# Substitutions in a minibinder against a bacterial EthD domain protein

An arginine stood out on one helix of the target, a bacterial EthD domain-containing protein. The starting design, a helical minibinder of 73 residues, held it with backbone hydrogen bonds from a C-terminal tail, while its first and third helices lay against the target nearby.

Target sequence: MIKTVTLLAKRDDWTREEFLKYWREVHGPLAIDVKNILRYVQSECLDNIVRQDIVEMDIAIDGVAEVWYESEEAMREARVSPEGQRLLADGAKFIGRARTVVVREDEFIALRIP

Starting binder: SRARTNEEQDALFEAMLAEFGDRRGEPNFEENVRAFAERRVRELGLDPNYPATAHQIRALVTVIVAPEELPLV

Predicted complex (target, then binder):
Amino acid sequence: MIKTVTLLAKRDDWTREEFLKYWREVHGPLAIDVKNILRYVQSECLDNIVRQDIVEMDIAIDGVAEVWYESEEAMREARVSPEGQRLLADGAKFIGRARTVVVREDEFIALRIP
Amino acid sequence: SRARTNEEQDALFEAMLAEFGDRRGEPNFEENVRAFAERRVRELGLDPNYPATAHQIRALVTVIVAPEELPLV
């Protein structure tokens, strides 16, 4: 299983409300059509917590996108599909800055339900 | 000059996808995709060399030419 994590910042000329609304209501539905995405989560940034003993990244972010795939091949197939290409093209409309990492998860705690 | 509207970008990208979606591997593919996008932008009365417009063209060309290089978000 492969995952991408993207830190998103809105465009300078958009409000936070415009960014979150577009992402949820316009961009997100396009992602539903993309074959091979196993899970897709949009996370709104609610707060910025500073740890004073560690140098902070100088990146303002408004949201976090997480996308899961079965494999690197599934991820490539999603990106080259017409639905994936439409999603890629749409990202440029509302994203001002982004940083993406491809990650492999190492799960230390599976969901604890009291 | 002005930035493209979302509707203009959608129409441009759909035209690019329809024209080039099954033509990967042909000679000069990237150059042909870029020329097509620039021509469409001029037809809208926009300057393809205006910095914001040039950036948008490069982004859409990359989506057509090398989508596997771009993360879905």
């Amino acid at each position: 299983m492969i995952k991408t994590v993207t830190l998103l910042a809105k465009r300078d000329d958009w409000t936070r409300e415009e960014f979150l609304k577009y992402w949820r209501e316009v961009h997100g539905p396009l992602a539903i059509d993309v074959k091979n995405i196993l899970r897709y989560v949009q996370s709104e940034c609610l707060d910025n917590i500073v740890r004073q003993d560690i140098v902070e990244m100088d990146i303002a972010i408004d949201g976090v996108a997480e996308v899961w795939y079965e494999s690197e091949e599934a991820m490539r197939e999603a990106r080259v599909s017409p639905e994936g290409q439409r999603l890629l093209a749409d990202g440029a409309k509302f994203i001002g800055r982004a940083r993406t990492v491809v990650v492999r998860e190492d799960e230390f705690i599976a969901l604890r339900i009291p | 000059s002005r930035a493209r509207t979302n509707e203009e970008q959608d129409a441009l990208f759909e035209a690019m996808l329809a024209e080039f979606g099954d033509r990967r591997g042909e000679p000069n593919f990237e150059e042909n995709v870029r020329a097509f996008a620039e021509r469409r932008v001029r037809e809208l009365g926009l300057d393809p060399n205006y910095p914001a417009t040039a950036h948008q063209i490069r982004a859409l060309v990359t989506v057509i030419v090398a989508p596997e290089e771009l993360p879905l978000v």

All structures and binding effects here were computed, and none was measured. Each mutant of the binder was compared with the reference, the best design up to that point.

## L70S

Leu70, in the binder's tail, rested against the target's Leu88 and made a backbone hydrogen bond to that arginine, Arg79. Introduced into the reference, L70S produced a large loss in predicted binding and was dropped. The mutant could not be placed reliably on the target. Serine has the same backbone groups, so the likely cause was the loss of leucine's nonpolar side chain.

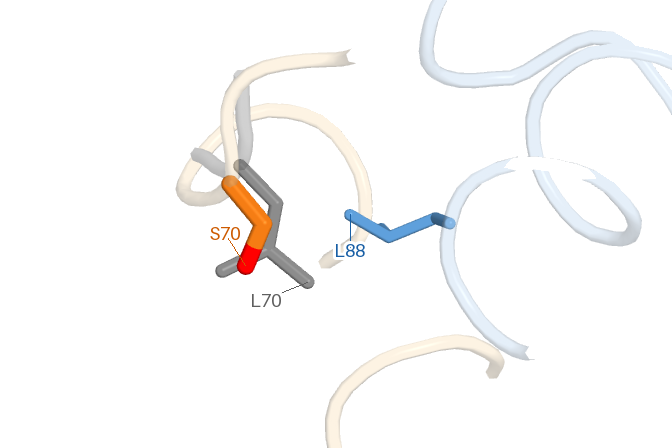
L70S beside target Leu88, with the old side chain gray, the new one orange and target residues blue. Dashes in these pictures mark polar contacts in a single prediction; the text follows the consensus of the predictions, so the two can differ.

## F13Y, E14L, P67K and L70V

On the binder's first helix, Phe13 lay against target Gln85, Arg86 and Ala89, and Glu14 formed a salt bridge with Arg86. In the tail, Pro67 touched target Val80 and Gln85, and Leu70 touched Leu88. The predicted outcome of replacing them together was a large loss of affinity. No dependable complex emerged, and the mutant was discarded. Removing the salt bridge or shortening Leu70 could each have contributed.

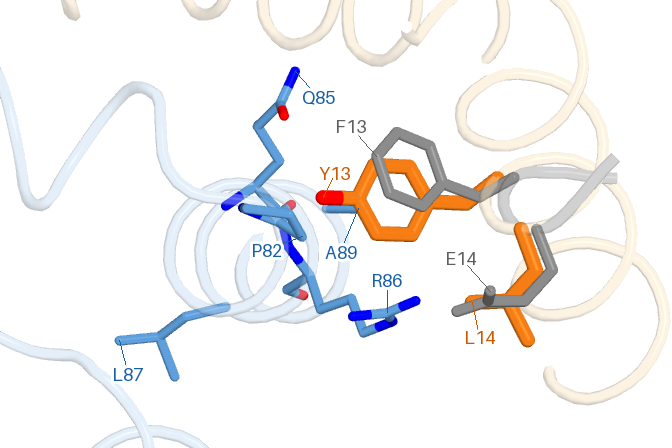
F13Y and E14L, laid onto the earlier pose, near target Gln85, Arg86 and Ala89.

## N6P, E7A and E68D

The binder's Asn6 leaned on target Lys93, Glu7 had no lasting contact, and Glu68 made a backbone hydrogen bond to Arg79. Computed target engagement was reduced with these substitutions, so the reference stood. Asp68 kept the bond and also touched target Val80, but Pro6 only grazed Lys93, and binder Gln9 lost its hydrogen bond to the backbone of Ala89. Proline may have disturbed the start of the helix, though it was not tested alone.

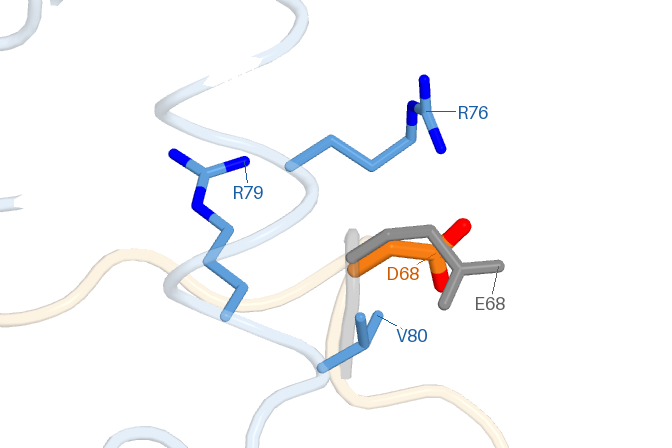
E68D with target Arg76, Arg79 and Val80.

## N6F

The binder's Asn6, near the start of the first helix, touched only target Lys93. On its own, N6F produced a predicted gain in binding, and this mutant became the reference. The ring kept Lys93 and reached the target's Trp14 and Tyr22, while binder Val73 gained a backbone hydrogen bond to target Trp23. Phenylalanine probably helped by covering an aromatic patch that the short, polar asparagine could not reach.

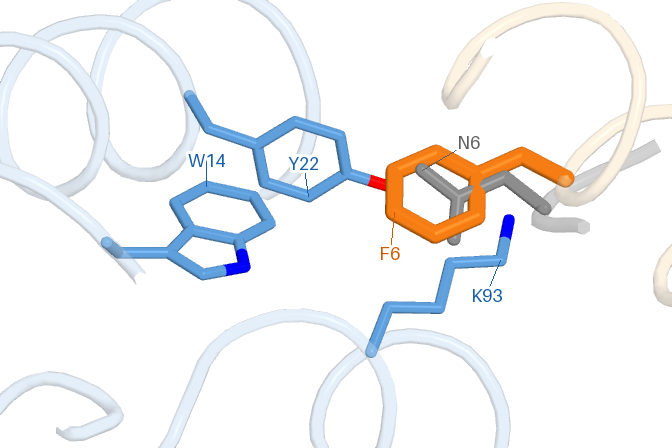
N6F with target Trp14, Tyr22 and Lys93.

## F6D

The binder's Phe6 now sat against target Trp14, Tyr22 and Lys93. For F6D, the prediction was a loss of affinity, and phenylalanine stayed. Aspartate left the aromatic residues and scarcely reached Lys93. Binder Asp10 no longer lay near the like-charged target Asp90, but that did not compensate. Even beside a lysine, nonpolar surface seemed more useful than negative charge.

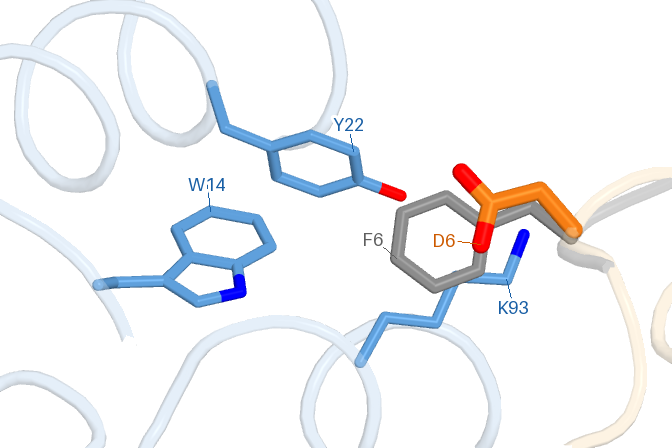
F6D with target Trp14, Tyr22 and Lys93.

## F6Y, D10N and L72Q

Besides Phe6 on the aromatic patch, this mutant altered the binder's Asp10, which paired with target Lys93 close to Asp90, and Leu72, which nestled among target Ala78, Arg79, Gly84, Leu87 and Leu88. Modelled engagement was greatly reduced, and the set was rejected. No trustworthy pose was found. A polar amide in Leu72's largely nonpolar pocket was a plausible cause, as was the loss of Asp10's charge.

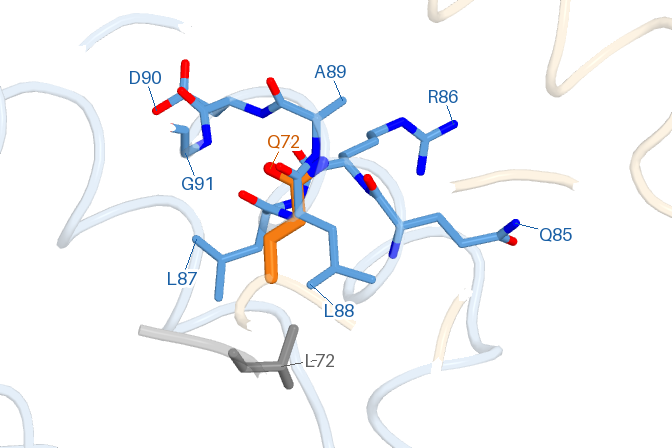
L72Q, laid onto the earlier pose, near target Leu87, Leu88 and neighbouring residues.

## V61I

Val61, on the binder's third helix, had no regular contact with the target. In the reference, V61I produced no net change in predicted binding and was not adopted. Isoleucine made no steady contact either, although binder Asp10 was no longer close to target Asp90. An extra methylene away from the interface apparently mattered little.

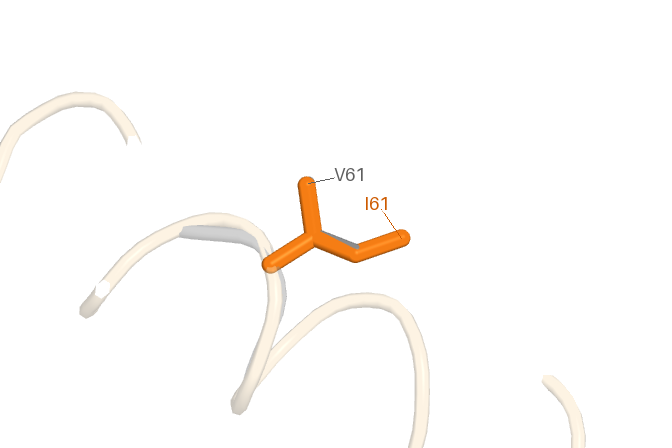
V61I, with no target residue close enough to be drawn.

## R4M, E14D and Y50H

The binder's Arg4 and Tyr50 were loop residues without steady target contacts, whereas Glu14 both lay against target Arg86 and paired with its charge. The predicted outcome was a gain of affinity, and all three substitutions were carried forward. Asp14 kept the salt bridge without the packing, and Met4 and His50 stayed off the interface. Binder Phe6 added target Phe94, while Gln9 lost its hydrogen bond to Ala89. Fuller burial of the ring may have helped, but no single substitution could be credited.

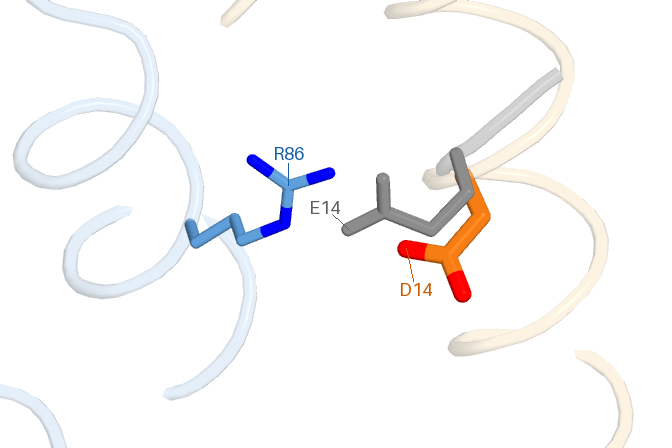
E14D with target Arg86.

## M16L, R34E, N49D and T62I

None of these binder residues touched the target consistently: Met16 in the first helix, Arg34 in the second, Asn49 in a loop and Thr62 in the third helix. Together, the substitutions improved computed engagement, giving a new reference. The new side chains also made no steady contacts, and the tail lost Leu72's packing against target Arg79 and Val73's bond to target Trp23. The contacts did not explain the gain, which may have come from the binder's own fold or overall charge.

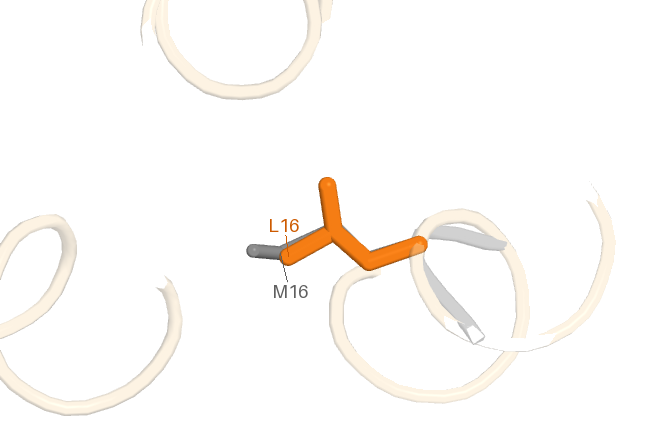
M16L, with no target residue close enough to be drawn.

## D14E, V63L and L70W

The binder's Asp14 paired with target Arg86, and Leu70 still touched Leu88. Val63, on the third helix, lay against target Gln85, Leu88 and Ala89, with a backbone hydrogen bond to Gln85. This combination produced a large loss in predicted binding and was set aside.

Glu14 and Trp70 kept their partners, but Leu63 no longer packed against Gln85. Along the first helix, Phe6 lost target Tyr22 and Gln9 lost Lys93, while Leu17 gained Gln85 and Arg86. Glutamate had served at position 14 before, so the bulkier residues around Leu88 were the likelier cause, perhaps by shifting the binder.

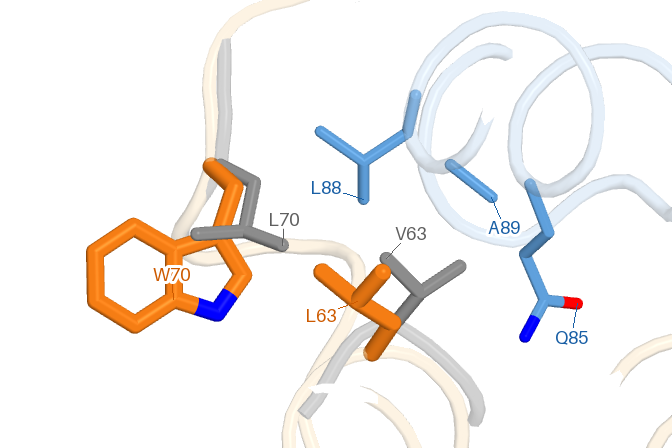
V63L and L70W with target Gln85, Leu88 and Ala89.

## V63E, E68D and V73W

This mutant replaced the binder's Val63, beside target Leu88 and Ala89, and Glu68, which touched Arg76 and bonded to Arg79. It also replaced the terminal Val73, which rested on the target's strand residues Thr6 and Leu8 and made backbone hydrogen bonds to His27 and Tyr40. A large loss of affinity was predicted, and nothing was retained. The complex could not be modelled with confidence. A buried charge at position 63 or crowding at position 73 could have been responsible.

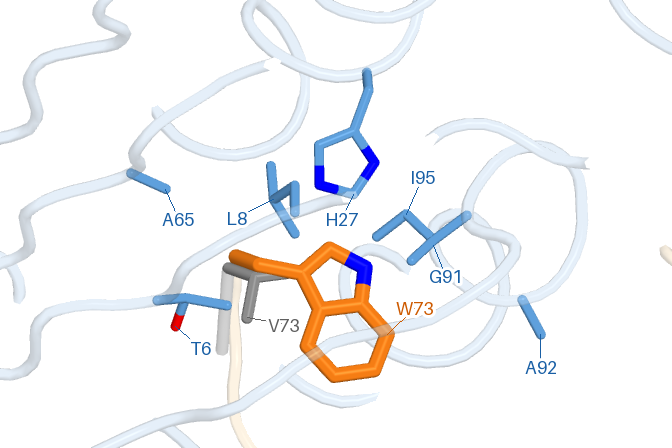
V73W with target Thr6, Leu8, His27 and neighbouring residues.

## F6L, L17V, P67D and V73T

On the binder's first helix, Phe6 covered the aromatic patch and Leu17 touched target Pro82. In the tail, Pro67 met target Val80 and Gln85, and Val73 met Thr6 and Leu8. Predicted engagement fell far below that of the reference, which was kept. The mutant had no reliable pose. Each substitution shrank a nonpolar contact or made it polar, so the damage may have been cumulative.

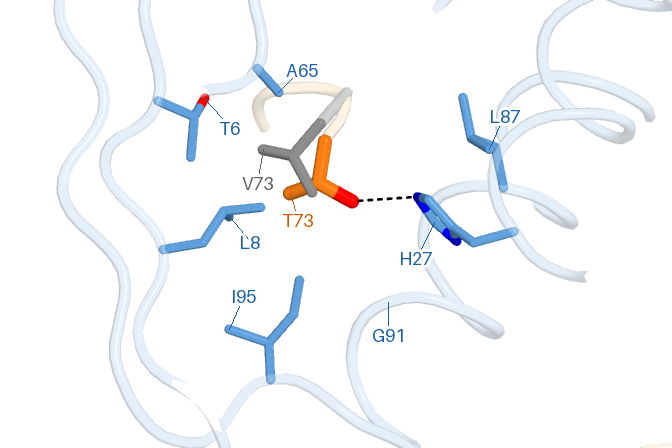
V73T with target Thr6, Leu8, His27 and neighbouring residues.

## F13L, L17V and R24E

The binder's Phe13 spanned target Gln85, Arg86 and Ala89, Leu17 touched Pro82, and the loop residue Arg24 just brushed Val80. Introduced together, the substitutions produced a large loss in computed binding and were dropped. Leu13 lost Gln85, Val17 only skimmed Pro82 and Gln85, and Glu24 made no steady contact. Binder Leu72 regained target Arg79, but the smaller side chains on the first helix probably left too much of the target's helix uncovered.

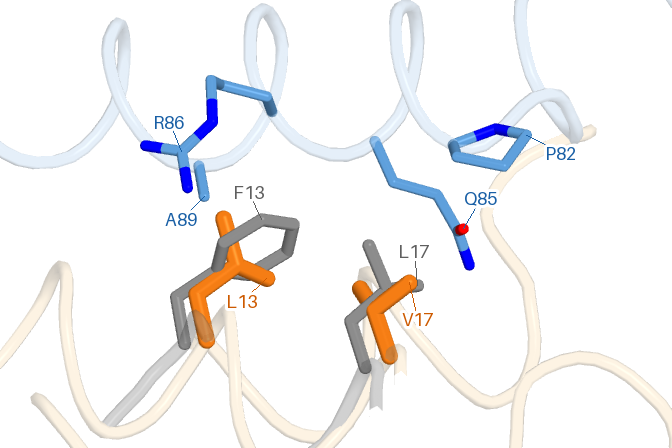
F13L and L17V with target Pro82, Gln85, Arg86 and Ala89.

## L17I, E68T and L70I

In the reference, the binder's Leu17 touched target Pro82, Glu68 touched Arg76, and Leu70 touched Leu88, with the latter two bonded through the backbone to Arg79. The predicted outcome was a large loss of affinity, and the mutant was rejected. Ile17 traded Pro82 for Gln85, Thr68 and Ile70 kept their partners, and Leu72 regained Arg79. These contacts explained little. All three new residues branch at the beta carbon, which may have strained the fit.

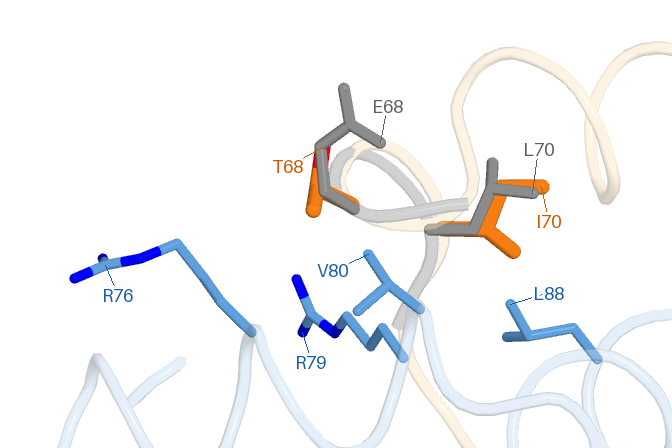
E68T and L70I with target Arg76, Arg79, Val80 and Leu88.

## L60I, L70D and L72W

The binder's Leu60, on the third helix, touched target Ala89, while Leu70 and Leu72 both met Leu88, with Leu72 also against Ala78, Gly84 and Leu87. Modelled engagement was greatly reduced, leaving the reference unchanged.

Trp72 reached further, adding target Val34, Ile37 and Arg79, and made backbone hydrogen bonds to target Thr6 and Thr100. However, Ile60 lost Ala89, Asp70 lost its bond to Arg79 and most of its contact with Leu88, and Val73 left Leu8. These losses apparently outweighed the added contacts, and tryptophan's own effect remained unknown.

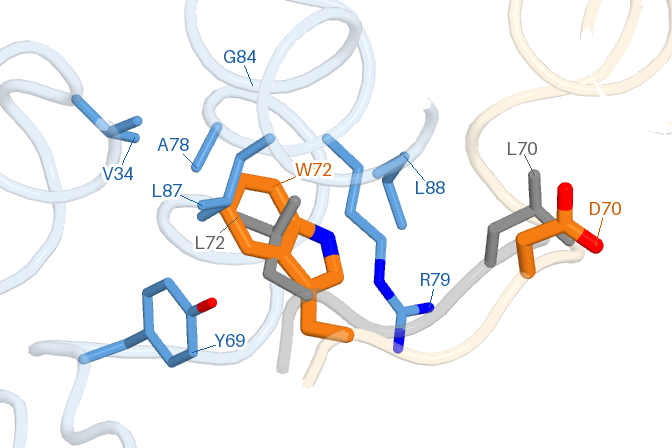
L72W and L70D with target Val34, Arg79, Leu87, Leu88 and neighbouring residues.

## E68M, P71Y and L72E

In the binder's tail, Glu68 lay against target Arg76 and bonded to Arg79, Pro71 touched Thr100, and Leu72 occupied its pocket. This set produced a predicted loss in binding and was not carried forward.

Met68 touched both arginines but lost the backbone bond, and Tyr71 kept Thr100. Glu72 formed a salt bridge with target Arg79 and hydrogen bonds to Tyr69 and Thr6, but left Ala78, Gly84 and Leu88. The neighbouring tail contacts also shifted. The new polar bonds may not have repaid the lost packing and the cost of stripping water from a charge.

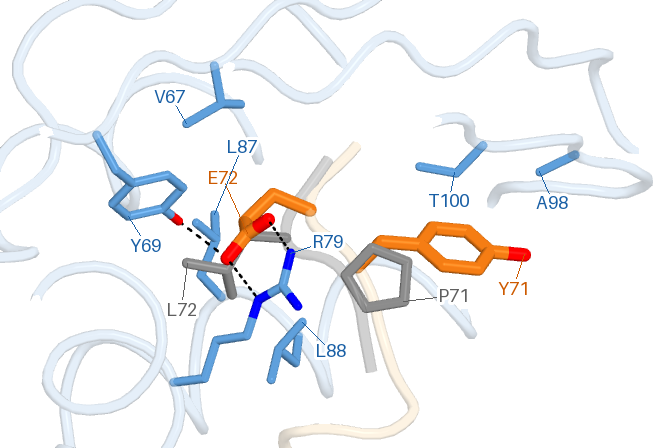
L72E and P71Y with target Tyr69, Arg79, Leu87, Leu88 and Thr100.

## What the target wants from a binder

The best design carried R4M, N6F, E14D, M16L, R34E, N49D, Y50H and T62I. Its modelled interface was confident, and its predicted binding was far better than at the start.

Final binder: SRAMTFEEQDALFDALLAEFGDRRGEPNFEENVEAFAERRVRELGLDPDHPATAHQIRALVIVIVAPEELPLV

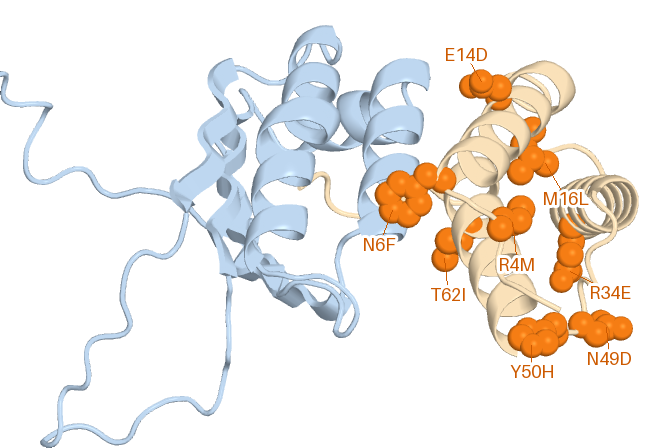
The final complex, with the target pale blue, the binder pale orange and side chains differing from the start as orange spheres.

The predictions most directly favored phenylalanine at binder position 6, against target Trp14, Tyr22, Lys93 and Phe94, and leucine at position 70, against Leu88. Both were supported by single substitutions, and every mutant that replaced Leu70 fared far worse.

The remaining preferences rested on combined substitutions and were less certain. On the first helix, the predictions favored acidic residues at positions 10 and 14, facing target Lys93 and Arg86, and the full bulk of Phe13 and Leu17. On the third, they favored Leu60 and the compact Val63 near target Ala89. In the tail, they favored keeping Pro67, Glu68 and Pro71, the backbone bonds to target Arg79, and the nonpolar Leu72 and Val73.

The changes to avoid, on these predictions, were polar or charged residues at the nonpolar contacts, smaller side chains on the first helix's hydrophobic face, and extra bulk around target Leu88. Positions away from the interface offered more room for change.